Client: My target is an HTH gntR-type domain-containing protein: MYIEIDETSRVPVYLQLANQMIHHIAEGNVVPYDQLPSGRAFAKSLQINMHTVNKAYHYLEEKQLILVQPKSGAIIHPDALKAATKVEREDLISRLKPIIDEAKCKQLDVADLLKLIEKGEG

The starting design is a 70-residue minibinder: NPPELVTPEELLRRIPGGIIIVRQVRTDPDGSILFEVLYEADGEWRANRVDVPADQLDAFRARLRELAAQ

The two are predicted to dock like this:
Amino acid sequence: MYIEIDETSRVPVYLQLANQMIHHIAEGNVVPYDQLPSGRAFAKSLQINMHTVNKAYHYLEEKQLILVQPKSGAIIHPDALKAATKVEREDLISRLKPIIDEAKCKQLDVADLLKLIEKGEG
Amino acid sequence: NPPELVTPEELLRRIPGGIIIVRQVRTDPDGSILFEVLYEADGEWRANRVDVPADQLDAFRARLRELAAQ
């Protein structure tokens, strides 16, 4: 799993970390039960505030993509790659709808937008 | 104390694969980037600094991604 953090980005560090972890889980680059560094290991090794790492891990735990383990950091959740529940599906759709509507306002073809995303284009 | 500074070649030899987390510490006026790199080796989380010239950035990132895919 390769992650790169840029503290000069307008994207908050906790989201940079969380979104890249989600990407690697979705691509199968990490699998259920894989071990993640503790917040302490991050702070000591990369000079990243432990609160920022904990915020990223909490964000991922609320999505059931990781499990935070007492005294040992975190693992990839056993169910991280399970099919979405009805509630999860509806939540994802409701979050996507505003983005899709904004794309339409900017005259972007939604099908073409999705093709660009799948190619790793932005 | 910041992590030990090593060359890009030495860092790539130290990383066995797995989880690699990279932070941009600074970009210099000539376009080179000082990175801090977190990786696991011998059951321990380790970190190093590496100064990568601008013309080597793409190759360096590509090599780290290859190692991380192992």

How does it sit?

Consultant: Every structure and binding effect here is computed, not measured. The binder's first strand pairs with the target's N-terminal stretch through backbone hydrogen bonds to M1, I3 and I5. Binder I21 and L38 cover a hydrophobic patch around target F42 and L46, while the binder's second helix rests against target Y2. Binder R23 and R61 form salt bridges with target E7 and E4, respectively.

Client: Judging each binder mutation against the best design so far, is G to K at position 18 enhancing, neutral or detrimental?

Consultant: Neutral, by prediction. This loop residue keeps its backbone hydrogen bond to target M1 and adds a salt bridge to target D34, perhaps too exposed to water to matter.

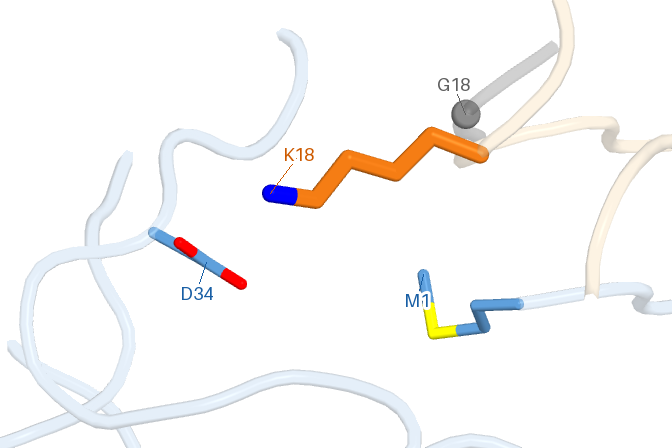
G to K at position 18 near target M1 and D34, with the old residue gray, the new orange and the target's blue. These views use one predicted model apiece and draw its polar contacts as dashes; the text follows the consensus of the predictions, so the two can differ.

Client: Does the mutant with R to K at position 61 hold on more tightly?

Consultant: Seemingly not; its predicted grip stays similar. Lysine preserves the second helix's salt bridge to target E4, so either positive side chain appears to serve.

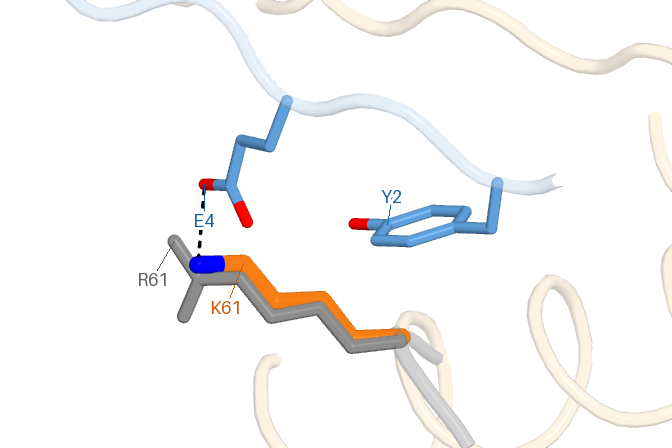
R to K at position 61, beside target Y2 and E4.

Client: If the binder carried L to K at position 38, would binding strengthen?

Consultant: No, predicted binding stays about the same. This second-strand residue leaves target P37, F42 and L46 for Q47, and several first-strand contacts disappear. The contacts don't explain why that is tolerated.

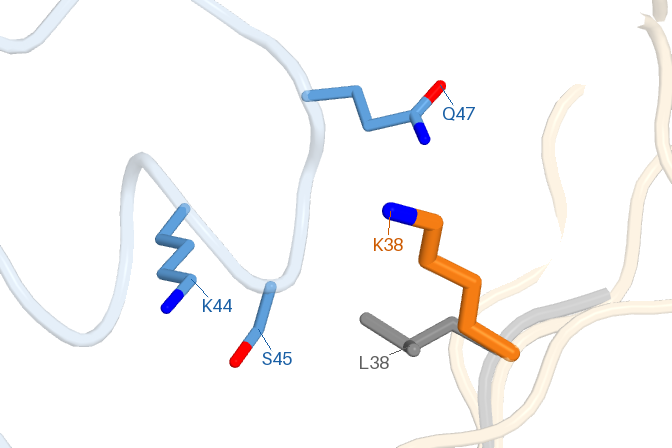
L to K at position 38, with the old binder overlaid on the new pose, near target K44, S45 and Q47.

Client: Can you tell me whether I to L at position 21 damages the interface?

Consultant: Yes, binding is expected to suffer. Both side chains reach from the first strand to target I3, F42 and L46. Contacts alone don't explain the loss, though isoleucine's branching near the backbone may suit the strand better.

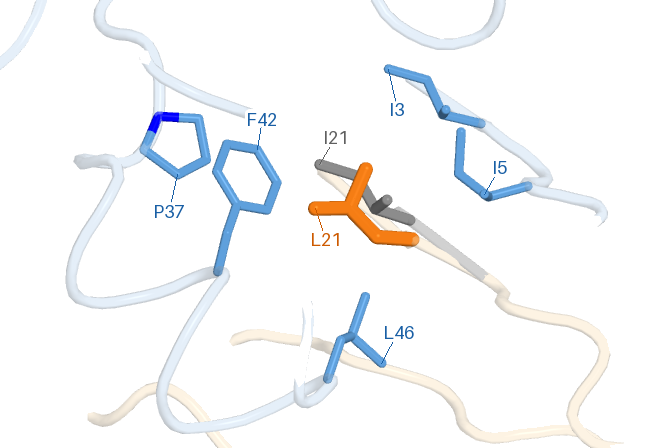
I to L at position 21, among target I3, F42 and L46.

Client: Any binding penalty from R to D at position 61?

Consultant: Yes, a predicted penalty. Aspartate hydrogen-bonds to target Y2, but replaces the salt bridge with a negative charge beside target E4. Binder V22 and Q24 also lose touch with E4. Since lysine is tolerated, charge is the likely cause.

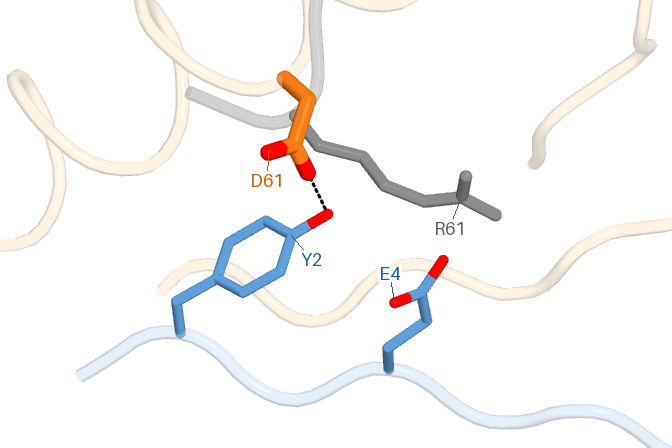
R to D at position 61, beside target Y2 and E4.

Client: How would you classify I to M at position 21?

Consultant: Detrimental to predicted affinity. Methionine keeps target I3 and F42 but trades L46 for P37, and binder I20 loses target Y2. With leucine also worse, shape seems to matter here beyond hydrophobicity.

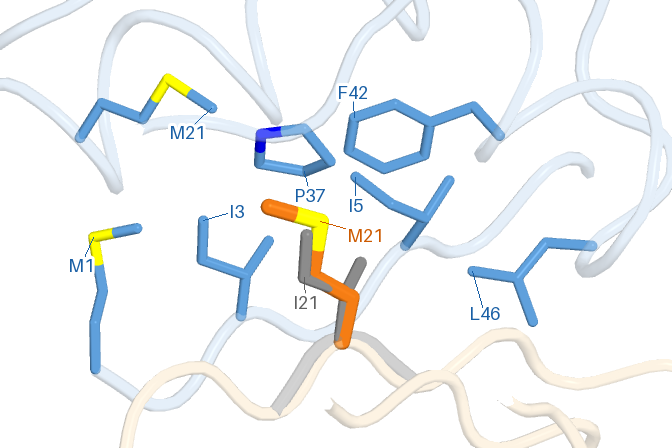
I to M at position 21, among target I3, P37, F42 and L46.

Client: Does R to Q at position 65 tighten the hold?

Consultant: Seemingly not; the modelled grip is similar. Glutamine on the second helix lies against target Y2 as arginine does, suggesting this contact needs no charge.

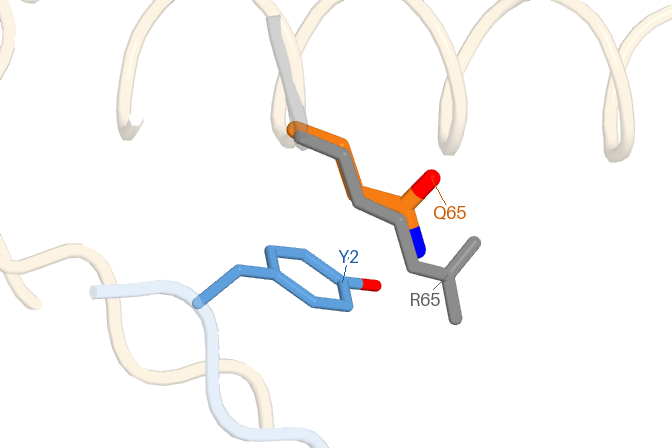
R to Q at position 65, beside target Y2.

Client: With E to R at position 40, would binding get stronger?

Consultant: Yes, much stronger in the prediction, making this the best design so far. Glutamate on the second strand has no lasting target contact, whereas arginine reaches target Q35. Its length probably helps, and its charge may suit a surface carrying target D34, although no salt bridge appears.

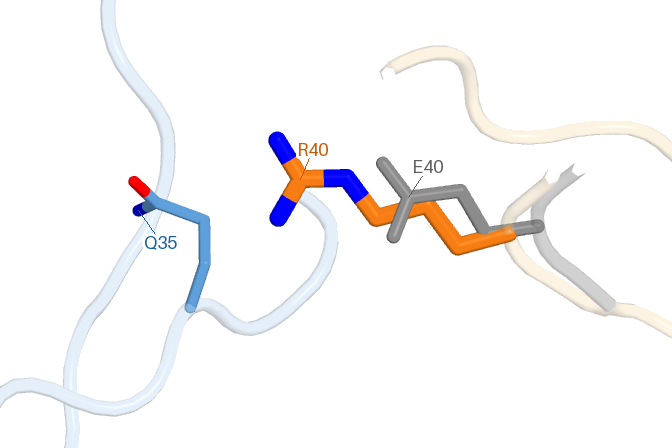
E to R at position 40, beside target Q35.

Client: Does N to G at position 1 damage the interface?

Consultant: No, predicted binding holds. The binder's terminal asparagine only grazes target Q47, so glycine, with no stable contact, presumably gives up little.

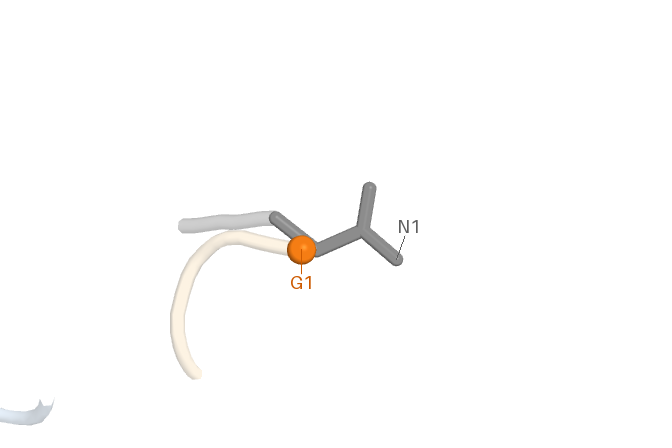
N to G at position 1, with no target residue close enough to draw.

Client: Any penalty from E to Y at position 36?

Consultant: None; it's a predicted bonus, carried forward alongside R40. On the second strand, tyrosine still lies against target L46 and Q47 but drops glutamate's hydrogen bond to Q47. Binder R23 gains one to that residue's backbone, while binder Q24 loses target E4 and D6. An uncharged side chain may sit more comfortably beside the target's leucine.

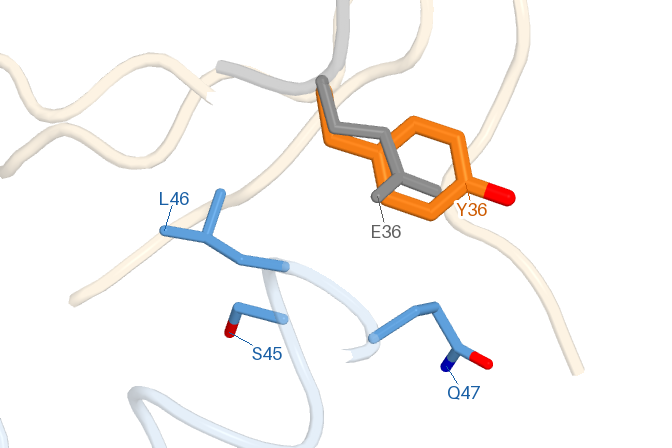
E to Y at position 36, near target S45, L46 and Q47.

Client: Is I to L at position 19 enhancing, neutral or detrimental?

Consultant: Detrimental, as computed. This first-strand residue keeps target M1 but loses V30, and binder R23 no longer rests against target L46. Isoleucine's shape apparently fits better.

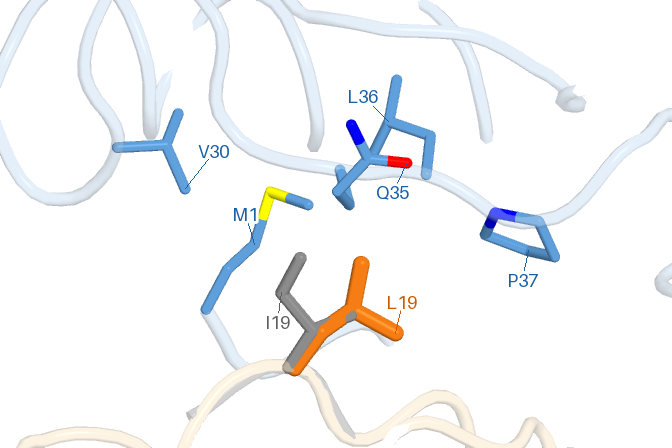
I to L at position 19, near target M1 and V30.

Client: Does the mutant with D to E at position 51 grip more tightly?

Consultant: Seemingly not; predicted binding stays similar. Neither acid engages the target from this third-strand position, and a new hydrogen bond from binder R40 to target Q35 brings no evident benefit.

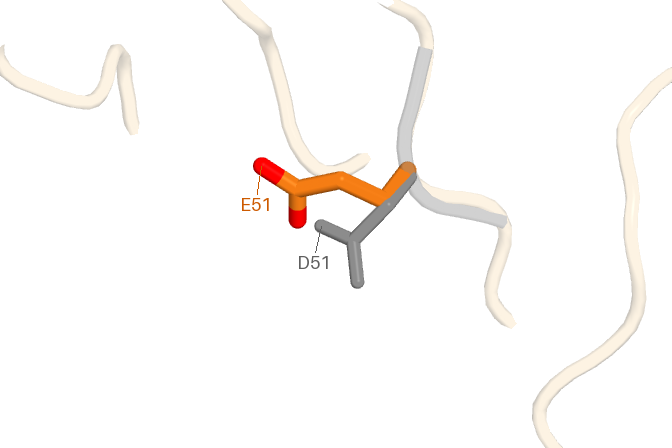
D to E at position 51, with no target residue close enough to draw.

Client: Would A to V at position 47 strengthen binding?

Consultant: No, it is expected to stay about the same. Either residue meets target S45 from the third strand. Elsewhere, binder I21 and Q24 gain contacts while binder W45 loses target Q35, changes that may offset each other.

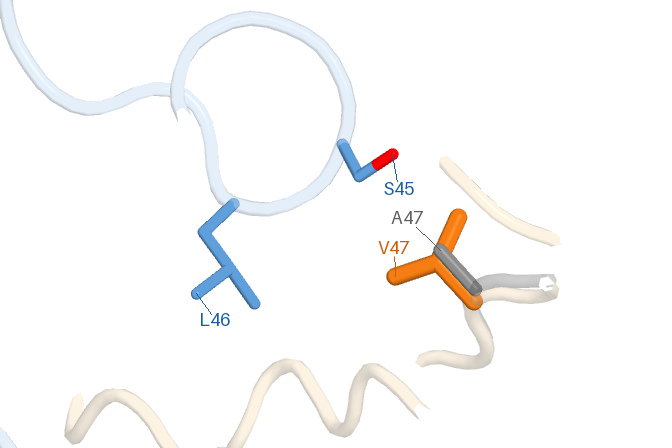
A to V at position 47, beside target S45 and L46.

Client: Can you say whether Y to Q at position 36 harms the interface?

Consultant: Modelled binding holds. Glutamine touches target L46 and hydrogen-bonds to Q47, much as glutamate does, and binder Q24 regains target E4 and D6. This suggests tyrosine's advantage over glutamate comes from removing the charge more than from adding a ring.

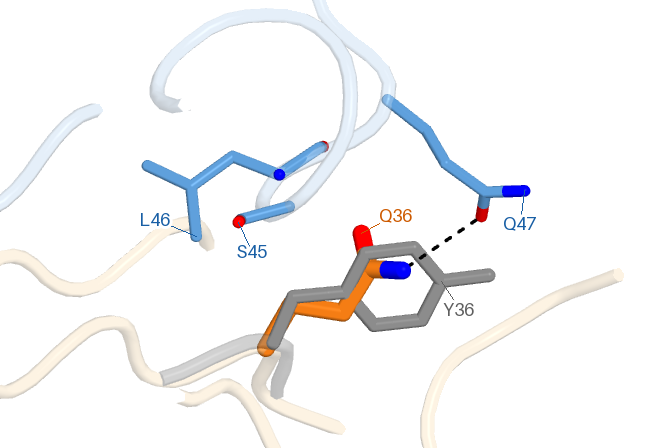
Y to Q at position 36, near target S45, L46 and Q47.

Client: Any binding penalty from R to E at position 23?

Consultant: Yes, a computed penalty. This first-strand residue loses its salt bridge to target E7 and its hydrogen bond to the backbone of target L46, and nearby packing thins. Glutamate still touches the target, but probably repels E7.

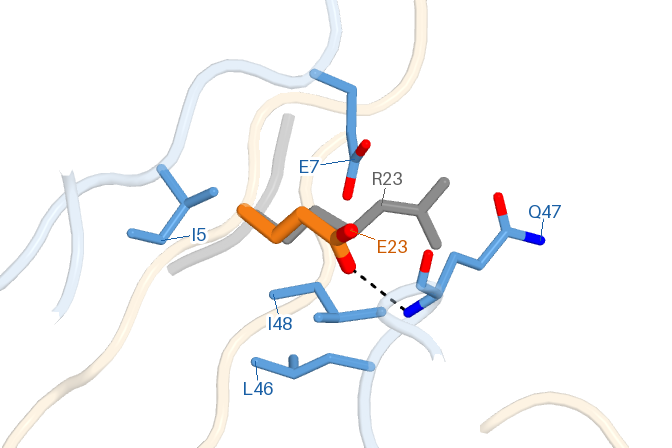
R to E at position 23, among target E7, L46, Q47 and I48.

Client: How would you classify I to F at position 20?

Consultant: Strongly detrimental to predicted affinity. Phenylalanine keeps the first strand's backbone bonds to target M1 and I3 and its contact with Y2. However, binder A68 loses its backbone bond to target M1, while binder N1 gains a hydrogen bond to target Q47. The bulky ring may nudge the second helix out of place.

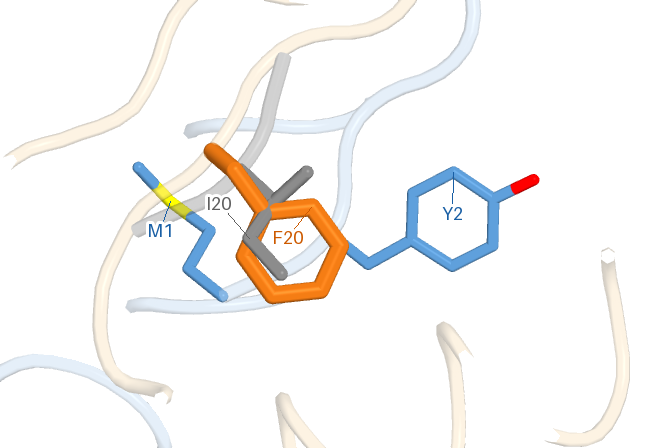
I to F at position 20, beside target M1 and Y2.

Client: Does the mutant with W to E at position 45 hold on more tightly?

Consultant: Seemingly not; its predicted grip loosens. Tryptophan on the third strand spans target Q35, L36 and P37, whereas glutamate reaches only P37. Binder R40 also loses target Q35. The lost coverage probably outweighs the contacts that binder Q24 recovers.

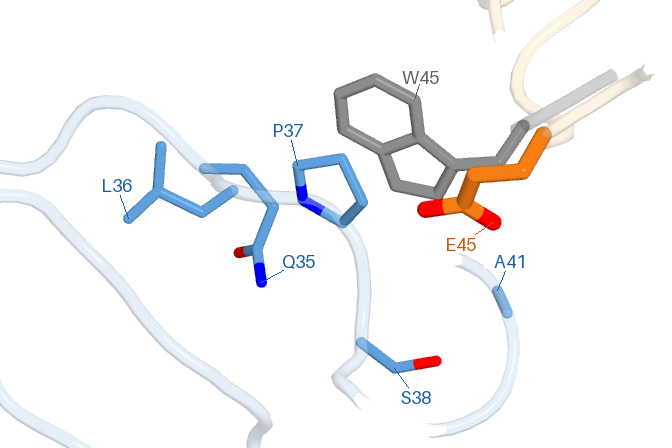
W to E at position 45, near target Q35, L36 and P37.

Client: If the binder carried Q to P at position 24, would binding get stronger?

Consultant: Yes, it is predicted to strengthen, and this becomes the best design so far. Yet proline gives up the first strand's backbone hydrogen bond from this position to target I5 and only brushes target E4, I5 and E7, while binder I20 loses target Y2. The contacts don't explain the gain; a stiffer backbone is one possibility.

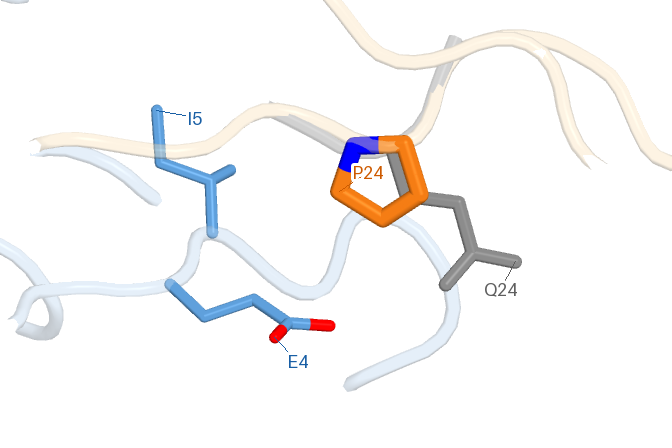
Q to P at position 24, beside target E4 and I5.

Client: Does Y to F at position 36 damage the interface?

Consultant: No, binding is expected to hold. Phenylalanine lies against target L46 and Q47 just as tyrosine does, so the hydroxyl seems dispensable.

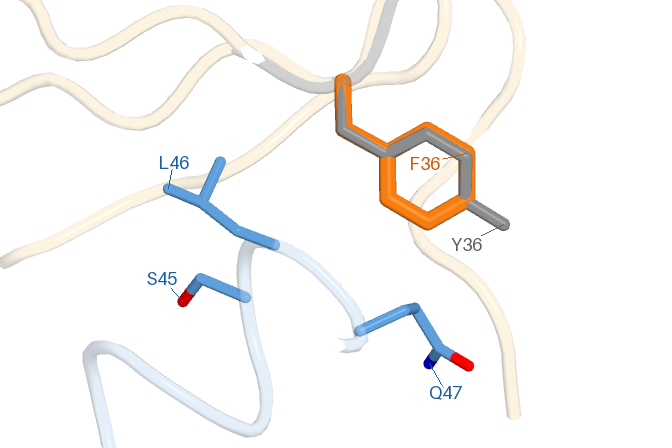
Y to F at position 36, near target S45, L46 and Q47.

Client: Which design is best overall?

Consultant: The one combining E to R at position 40, E to Y at position 36 and Q to P at position 24: NPPELVTPEELLRRIPGGIIIVRPVRTDPDGSILFYVLYRADGEWRANRVDVPADQLDAFRARLRELAAQ

Its predicted binding is far better than the starting design's, and its interface is modelled with confidence.

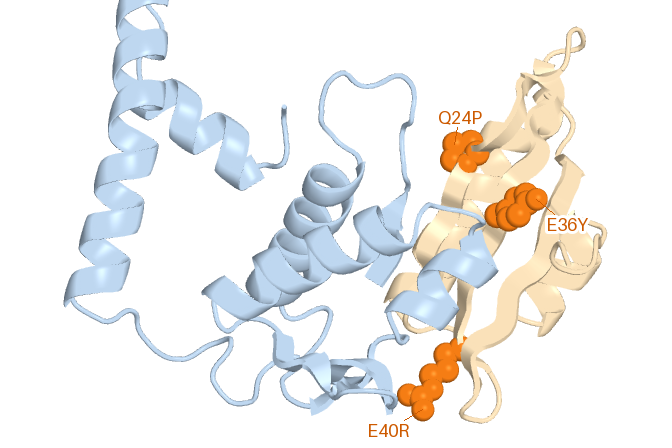
The final complex, with the target pale blue, the binder pale orange and the mutated side chains as orange spheres.

Client: What does this target want from a binder?

Consultant: The predictions favor a strand paired with target M1, I3 and I5, with isoleucine at binder positions 19, 20 and 21, and a helix covering target Y2. They favor positive side chains facing the target's acids: arginine at 23 for E7, and arginine or lysine at 61 for E4.

Along target Q35 to P37, they favor a long arginine at binder position 40 and a broad tryptophan at 45. Binder position 36 does well uncharged, as tyrosine, phenylalanine or glutamine, and proline is preferred to glutamine at 24.

On the binder, they argue against acids at 23, 36, 40, 45 and 61, leucine at 19 or 21, methionine at 21 and, especially, phenylalanine at 20.